# Side-chain swaps in a nanobody against a Terrisporobacter protein

The target is a formylmethanofuran dehydrogenase subunit E domain-containing protein from Terrisporobacter, or possibly one domain of it.

Target sequence: MKSLFWEEAVRFHGHECPGLAIGVKACEAIISKMNIKPKKDEIICITENDTCPLDGIKYVFGCDYDKKNLFYKESEELAFNIFNVNNNDSLRIIYKGKNNADSKDEYIKYILNEDIDKLFDFSEVKYSL

Starting nanobody: QVQLVESGGGLAKPGGSLRLSCVATGTIDYFKGGGWYRQAPGKDRELVAEIARDGSTNYADSVKGRFTISRDDAKNAVYLQMSDLKSEDTAVYYCNILAYNIDDYYLRRENYWGQGTRVTVSS

A model of the two together, with the target as the first chain:
């Protein structure tokens, strides 16, 4: 099914791409797993990847470097570390989907329609002391 | 590493004004919120005012309309403008700053407290 945020995220980003679909789908997964109210809960993101999927995070959660609620710590993973400062919840999400599609549009459809547990791995990230 | 530098306390007459300042030294990655607490002799520390990252405020009933809290995100600072001071406002005032700092892929929660600044209101 089409994502709740897809059309608005495309308008924000400027075009359709699989990276944006990954980012939007990641946000849906994060909201579901953490019970986040977008734009109401205070969200901090430490992103491990600074490419197109990040625009999904920026749009849905209102994170940006200029707002000092988005930080970049590069890794070899397409992953995001999400912190809800209202309830002290946190989650690391890592993309593991495979592009077996014949076209860009089919890959986008795969990402948007696939089960979040098949697209992502989830792990704990916690506040350090 | 981070220390809060408080200033602006002292002696005031009833009806007078004071402005408390609290400035954090060092690096704060995410300035979540700030507040002022006070403790009079023989009493528990109590909240006076607090301010969230979005600018929303909360005041103790005893100071509403007389005190105004504000923040300066560029300086990592919290201010308390105290007006129409009363003898009941006599206390040691403590600044509090809540922050998150980046530690690798984790956030470190930080709860910073000032050393206290005395406010005395006497006729």
């Amino acid at each position: 099914m089409k994502s709740l945020f897809w059309e608005e995220a495309v308008r924000f980003h400027g075009h359709e791409c699989p990276g944006l679909a990954i980012g939007v789908k990641a946000c849906e997964a994060i909201i579901s797993k953490m019970n986040i109210k977008p734009k109401k809960d205070e969200i901090i993101c430490i992103t491990e990847n600074d490419t197109c999927p990040l625009d999904g995070i920026k749009y849905v959660f209102g994170c940006d470097y200029d707002k000092k609620n988005l930080f970049y710590k590069e890794s070899e993973e397409l992953a995001f570390n999400i912190f809800n400062v209202n309830n002290n919840d946190s989650l690391r999400i890592i993309y593991k989907g495979k592009n077996n599609a014949d076209s860009k549009d089919e890959y986008i459809k795969y990402i948007l329609n696939e089960d979040i547990d098949k697209l992502f791995d989830f792990s704990e990230v916690k506040y350090s002391l | 590493q981070v220390q809060l530098v408080e200033s602006g306390g002292g002696l005031a007459k009833p009806g007078g004004s004071l402005r408390l300042s609290c400035v954090a030294t060092g690096t704060i990655d995410y300035f979540k919120g700030g507040g002022w607490y006070r403790q009079a002799p023989g009493k528990d520390r109590e909240l006076v005012a607090e301010i969230a990252r979005d600018g929303s405020t909360n005041y103790a009933d005893s100071v509403k309309g007389r005190f105004t809290i504000s923040r300066d995100d560029a300086k990592n600072a919290v201010y308390l403008q105290m007006s129409d001071l009363k003898s009941e406002d006599t206390a040691v005032y403590y600044c509090n700053i809540l922050a998150y700092n980046i530690d690798d892929y984790y956030l470190r929660r930080e709860n910073y407290w000032g050393q206290g600044t005395r406010v005395t209101v006497s006729s």

All structures and changes in binding described here are computer predictions, not laboratory measurements.

## 1. Y30D, K32R and Y106E

In the binder's CDR1 (numbered sequentially along the chain), Tyr30 rests against target Ile44 and Asn69, and Lys32 against target Val85. In CDR3, Tyr106 lies along the target's Val125, Lys126 and Ser128. The swaps make both tyrosines acidic and turn the lysine into arginine.

Computed binding goes down sharply, and the starting nanobody remains the best design so far. The variant cannot be placed reliably, so its contacts are unknown. Trading aromatic surface for charge may be costly, but no single swap can be blamed.

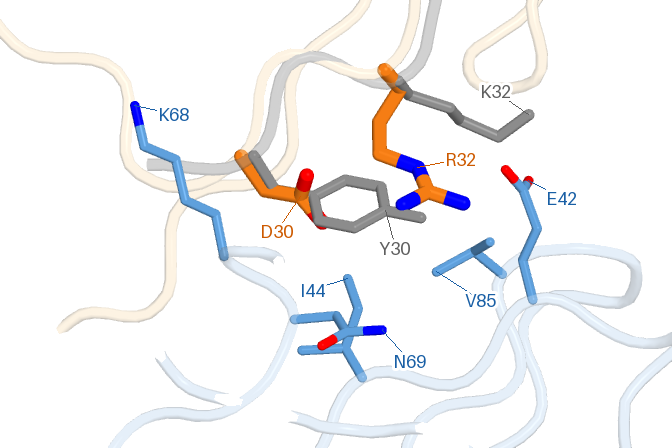
Y30D and K32R laid onto the earlier pose near target Ile44, Asn69 and Val85, with old side chains gray, new ones orange and target residues blue. Dashes in these pictures mark polar contacts in a single prediction; a bond that most other predictions lack is treated as absent in the text.

## 2. Y30K

Binder Tyr30, which contacts target Ile44 and Asn69, becomes a flexible, positively charged lysine.

The variant ranks far lower than the start and has no dependable pose. A lysine chain is probably a poor substitute for tyrosine's broad ring and hydroxyl on this partly hydrophobic, partly polar surface.

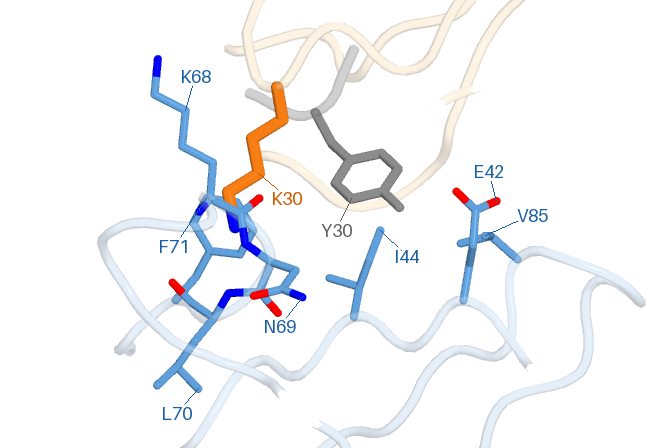
Y30K laid onto the earlier pose near target Glu42, Ile44 and Asn69.

## 3. Y105R

Arginine replaces Tyr105 in CDR3. The tyrosine leans on target Glu48 and Lys73 and hydrogen-bonds to the backbone of target Glu74.

Predicted affinity decreases, and the swap is dropped. Where the arginine sits is uncertain. Although it could pair with target Glu48, it may be repelled by the neighboring target Lys73.

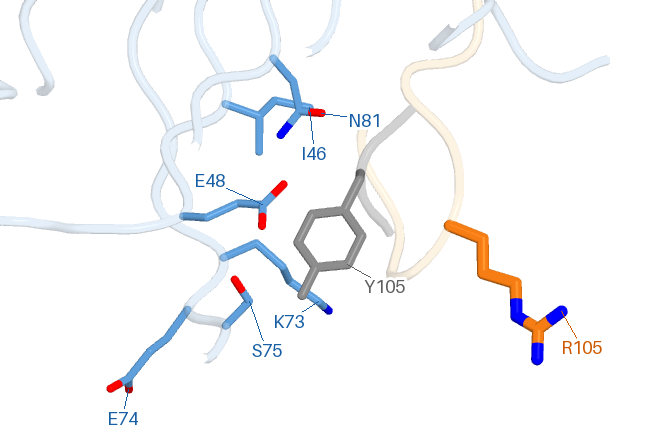
Y105R overlaid on the earlier pose beside target Glu48, Lys73 and Glu74.

## 4. Y105I and Y106D

Binder Tyr105, beside target Glu48 and Lys73, becomes isoleucine. Binder Tyr106, on the target loop carrying Val125, Lys126 and Ser128, becomes aspartate.

The pair is predicted to diminish binding greatly, and no convincing complex emerges. Stripping water from a carboxylate against that loop could be unfavorable, though this variant cannot separate the two swaps.

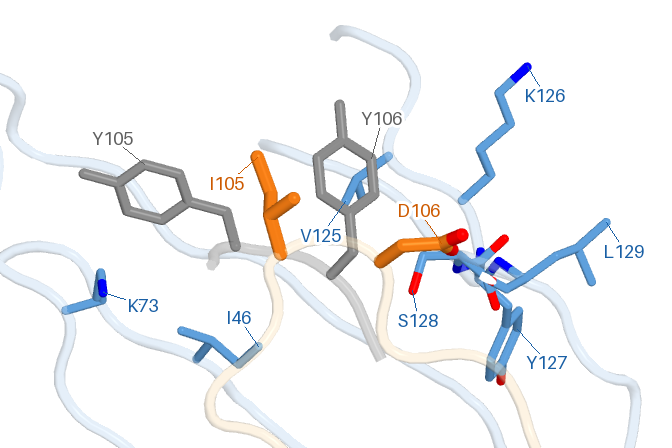
Y105I and Y106D overlaid on the earlier pose near target Lys73, Val125, Lys126 and Ser128.

## 5. Y30F

This swap removes the hydroxyl from binder Tyr30, whose side chain meets target Ile44 and Asn69.

Computed binding goes down steeply, leaving the pose in doubt. A ring alone appears insufficient. The hydroxyl may serve a polar partner such as nearby target Glu42, although the starting contacts include no such hydrogen bond.

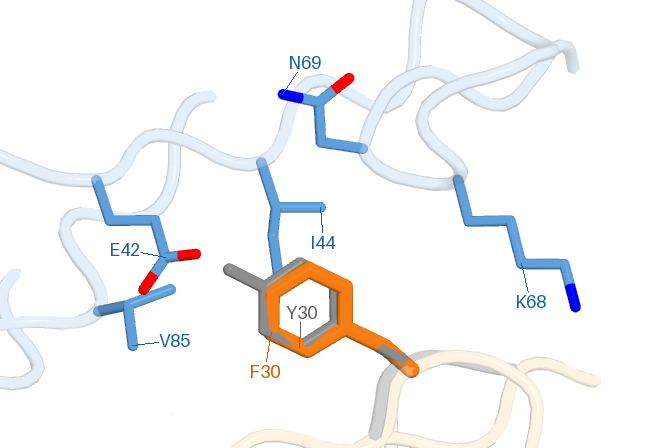
Y30F with target Glu42, Ile44 and Asn69.

## 6. I102P

Proline replaces Ile102, a CDR3 residue that sits on the target's hydrophobic strand residues Ile46 and Phe71.

This variant ranks far below the start, with no trustworthy placement. Proline restricts the backbone and lacks an amide hydrogen, so it may distort CDR3 as well as fit the patch less closely.

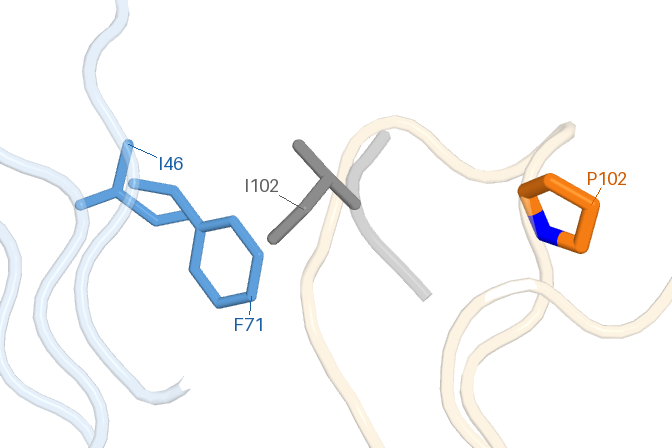
I102P laid onto the earlier pose beside target Ile46 and Phe71.

## 7. D29M

In CDR1, Asp29 touches target Phe71. The swap puts a longer, nonpolar methionine there.

Predicted affinity decreases greatly, and the binding mode is unresolved. The contacts do not explain this, since methionine usually suits an aromatic neighbor. Perhaps the aspartate helps shape CDR1.

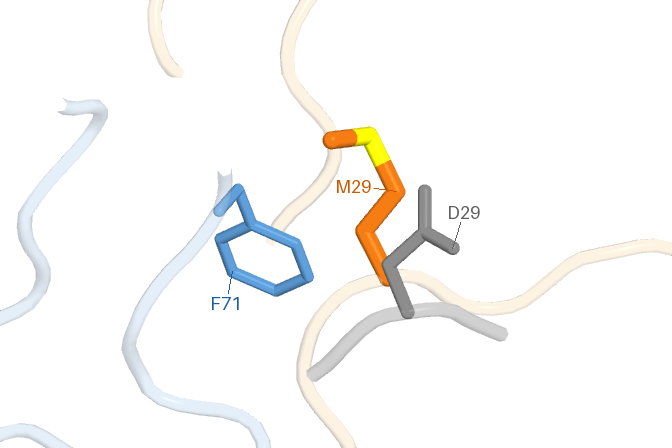
D29M beside target Phe71.

## 8. I102P, Y106F and L107Y

Proline again replaces binder Ile102 over target Ile46 and Phe71, while binder Tyr106 loses its hydroxyl beside target Lys126. Binder Leu107, which becomes tyrosine, nestles among target Ile44, Phe83 and Tyr127 and forms a main-chain hydrogen bond with target Ser128.

Together the swaps are predicted to diminish binding severely. No new contacts can be assigned. I102P causes a large drop by itself, so the result says little about its companions.

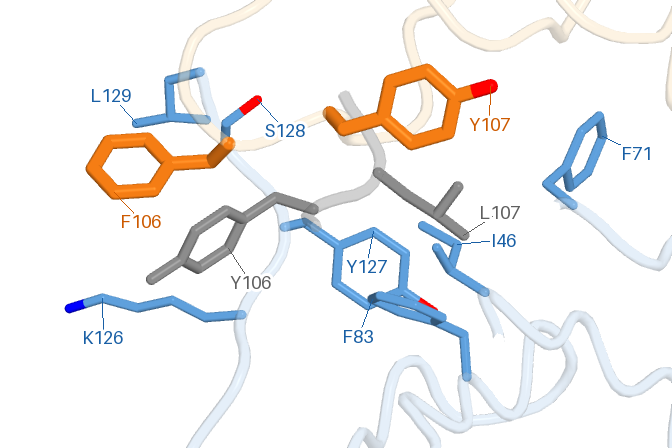
L107Y and Y106F overlaid on the earlier pose near target Phe83, Lys126 and Tyr127.

## 9. R53Y and L107S

Arg53 in CDR2, which hydrogen-bonds to the backbone of target Lys67, becomes tyrosine. Serine replaces binder Leu107 amid target Ile44, Phe83 and Tyr127.

Computed binding goes down a long way, and the nanobody has no clear docking position. The cause could be the loss of arginine's hydrogen bond, of leucine's hydrophobic surface, or of both.

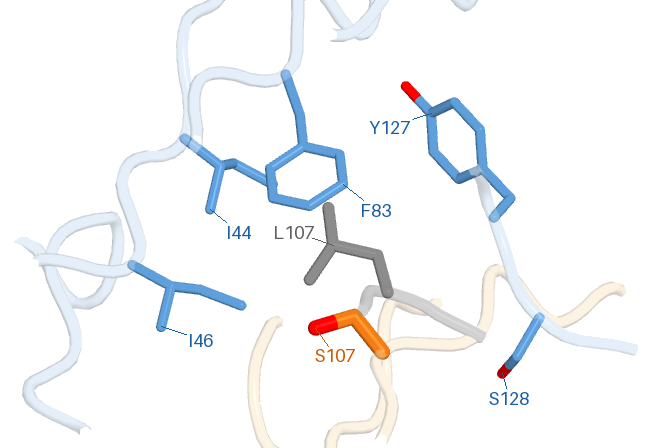
L107S laid onto the earlier pose among target Ile44, Phe83 and Tyr127.

## 10. R108E

Binder Arg108 rests against target Leu129, and glutamate reverses its charge.

The variant ranks far lower and cannot be positioned with confidence. The arginine has no salt bridge with the target to lose, so the reason is unclear. Its reach may matter, or a further negative charge may unsettle a CDR3 already carrying Asp103 and Asp104.

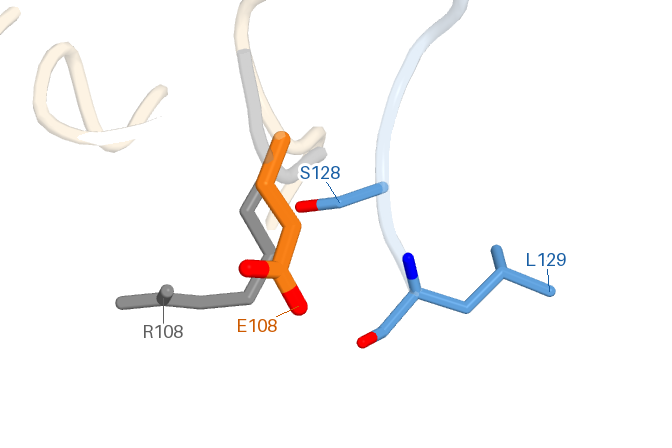
R108E overlaid on the earlier pose beside target Ser128 and Leu129.

## 11. D104Y, Y105H and R109Q

These swaps all fall in CDR3. Asp104 forms a salt bridge with target Lys73, and Tyr105 contacts target Glu48, Lys73 and Glu74. Binder Arg109 hydrogen-bonds to target Asn88 and lies against target Tyr127.

Predicted affinity decreases sharply, with no reliable structure to inspect. Removing the salt bridge is one possible cause, but either of the other swaps could contribute.

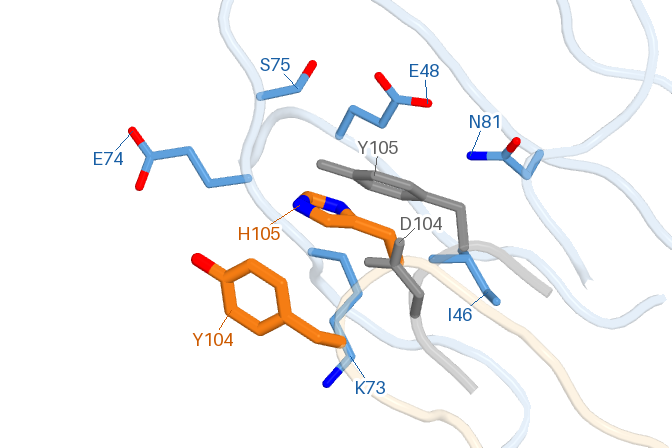
Y105H and D104Y with target Glu48, Lys73 and Glu74.

## 12. Y30F, D103A and L107S

Binder Tyr30 loses its hydroxyl near target Ile44 and Asn69. Alanine replaces binder Asp103, a hydrogen-bond partner of target Ser128, and serine replaces binder Leu107 against target Ile44, Phe83 and Tyr127.

The combination ranks far lower than the start, which is still the best design so far. Its pose is uncertain. Y30F alone could account for the drop, leaving the other swaps unjudged.

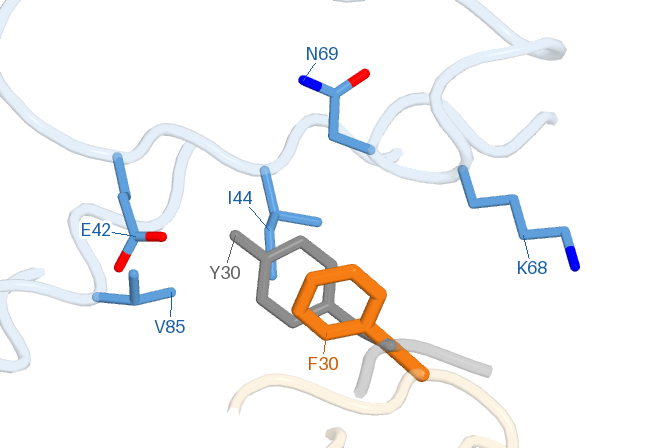
Y30F laid onto the earlier pose near target Glu42, Ile44 and Asn69.

## 13. I102V and R109K

Binder Ile102, on target Ile46 and Phe71, is shortened to valine. Lysine replaces binder Arg109, which hydrogen-bonds to target Asn88 and touches target Tyr127.

Computed binding goes up, and this becomes the best design so far. Binder Val102 keeps the isoleucine's partners, while Lys109 stays against target Tyr127 but gives up the hydrogen bond. Unlike proline, valine preserves a branched side chain on an ordinary backbone, which probably explains why it fits. No new contact accounts for the gain, and neither swap can take sole credit.

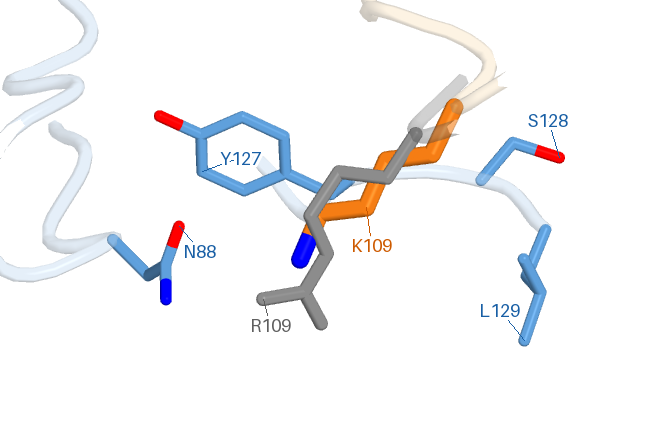
R109K with target Asn88 and Tyr127.

## 14. G33S, Y105I and Y106S

These swaps are added to I102V and R109K. Binder Gly33, in CDR1, makes no lasting contact with the target. Binder Tyr105 meets target Glu48, Lys73 and the Glu74 backbone, while binder Tyr106 lies on target Lys126 and Ser128.

The set is predicted to boost binding, and all three swaps carry forward. Binder Ser33 likewise has no stable target partner, and Ile105 settles against target Glu48 and Asn81. Binder Ser106 hydrogen-bonds to the backbone of target Lys126 and Ser128, and binder Arg108 gains a hydrogen bond to the backbone of target Leu129.

A small, neutral serine may let CDR3 draw closer to this target loop. Variant 4 also has Y105I, but with aspartate at 106, which suggests that position 106 matters. G33S and the changed background keep the comparison from being conclusive.

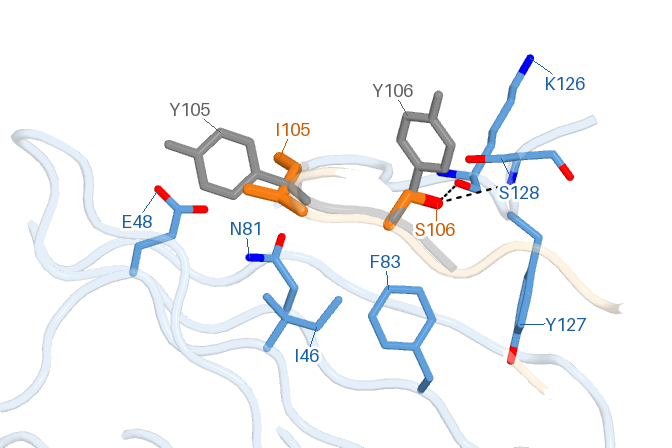
Y105I and Y106S with target Glu48, Asn81, Lys126 and Ser128.

## 15. L107Y

In the best design so far, Leu107 touches target Ile44, Ile46, Phe83 and Tyr127, and its backbone pairs with that of target Ser128. Tyrosine takes its place.

Predicted affinity decreases greatly, so the swap is discarded. No credible pose shows why, but the larger, polar-tipped ring probably crowds this hydrophobic site and may strain the backbone pairing.

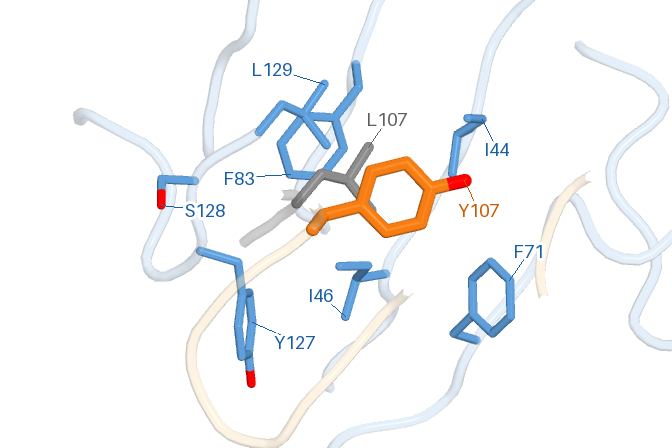
L107Y among target Ile44, Ile46, Phe83 and Tyr127.

## 16. L107V

The same binder leucine, surrounded by target Ile44, Ile46, Phe83 and Tyr127, becomes valine.

This variant ranks higher and is kept. Binder Val107 no longer reaches the isoleucines, but retains target Phe83, Tyr127 and the backbone hydrogen bond with Ser128. Binder Ser106 now also touches target Phe83. Valine is compact and favors an extended backbone, so it may let this stretch of CDR3 sit more snugly.

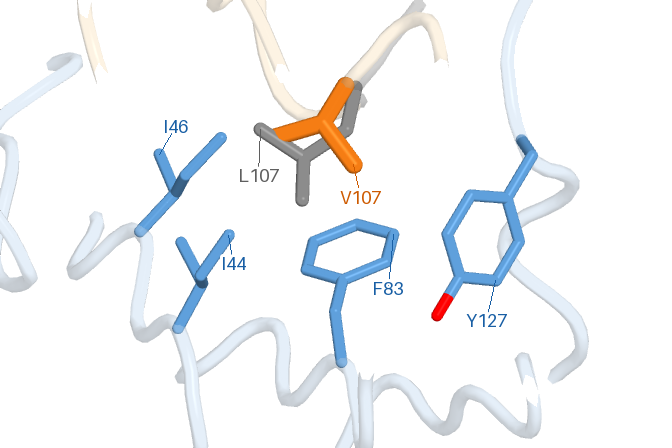
L107V among target Ile44, Ile46, Phe83 and Tyr127.

## The resulting design

Variant 16 is the best overall. It carries G33S, I102V, Y105I, Y106S, L107V and R109K, ranks far higher than the start, and has a confidently predicted interface.

Final sequence: QVQLVESGGGLAKPGGSLRLSCVATGTIDYFKSGGWYRQAPGKDRELVAEIARDGSTNYADSVKGRFTISRDDAKNAVYLQMSDLKSEDTAVYYCNILAYNVDDISVRKENYWGQGTRVTVSS

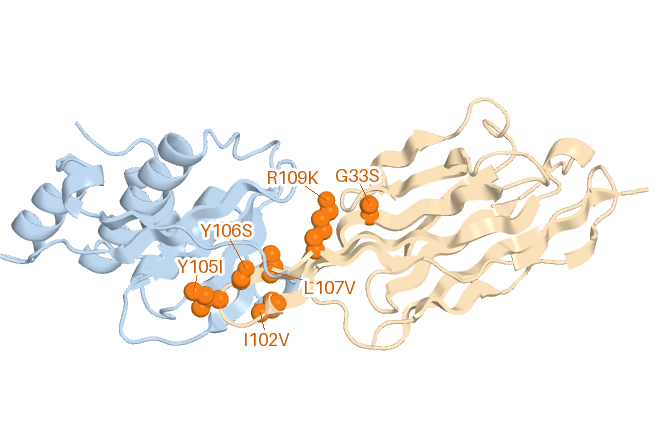
The whole final complex, with the target pale blue, the binder pale orange and side chains that differ from the start as orange spheres.

## What this target wants from a binder

The predictions favor compact, branched hydrophobic side chains against the target's strands. Binder Val102 covers target Ile46 and Phe71, binder Ile105 meets target Glu48, Asn81 and the loop residue Val125, and binder Val107 fits against target Phe83 and Tyr127. Only the gain from Val107 is isolated by a single swap.

They also favor hydrogen bonds along the target loop from Lys126 to Leu129. The binder supplies these through Asp103, a small polar Ser106, the Val107 backbone and Arg108.

In CDR1, the predictions favor keeping Asp29 on target Phe71 and a complete tyrosine at position 30. In the final model, target Glu42 makes a hydrogen bond with binder Tyr30 and a salt bridge with binder Lys32. Binder Arg53 still holds the backbone of target Lys67, and binder Tyr100 still spans target Ile44, Val85, Asn88 and Tyr127, though neither is varied on its own.

The swaps to avoid, judged singly by computed binding, are methionine at binder position 29, lysine or phenylalanine at 30, proline at 102, arginine at 105, tyrosine at 107 and glutamate at 108. Acidic residues at 106 and serine at 107 also look unpromising, but that evidence comes only from combined swaps.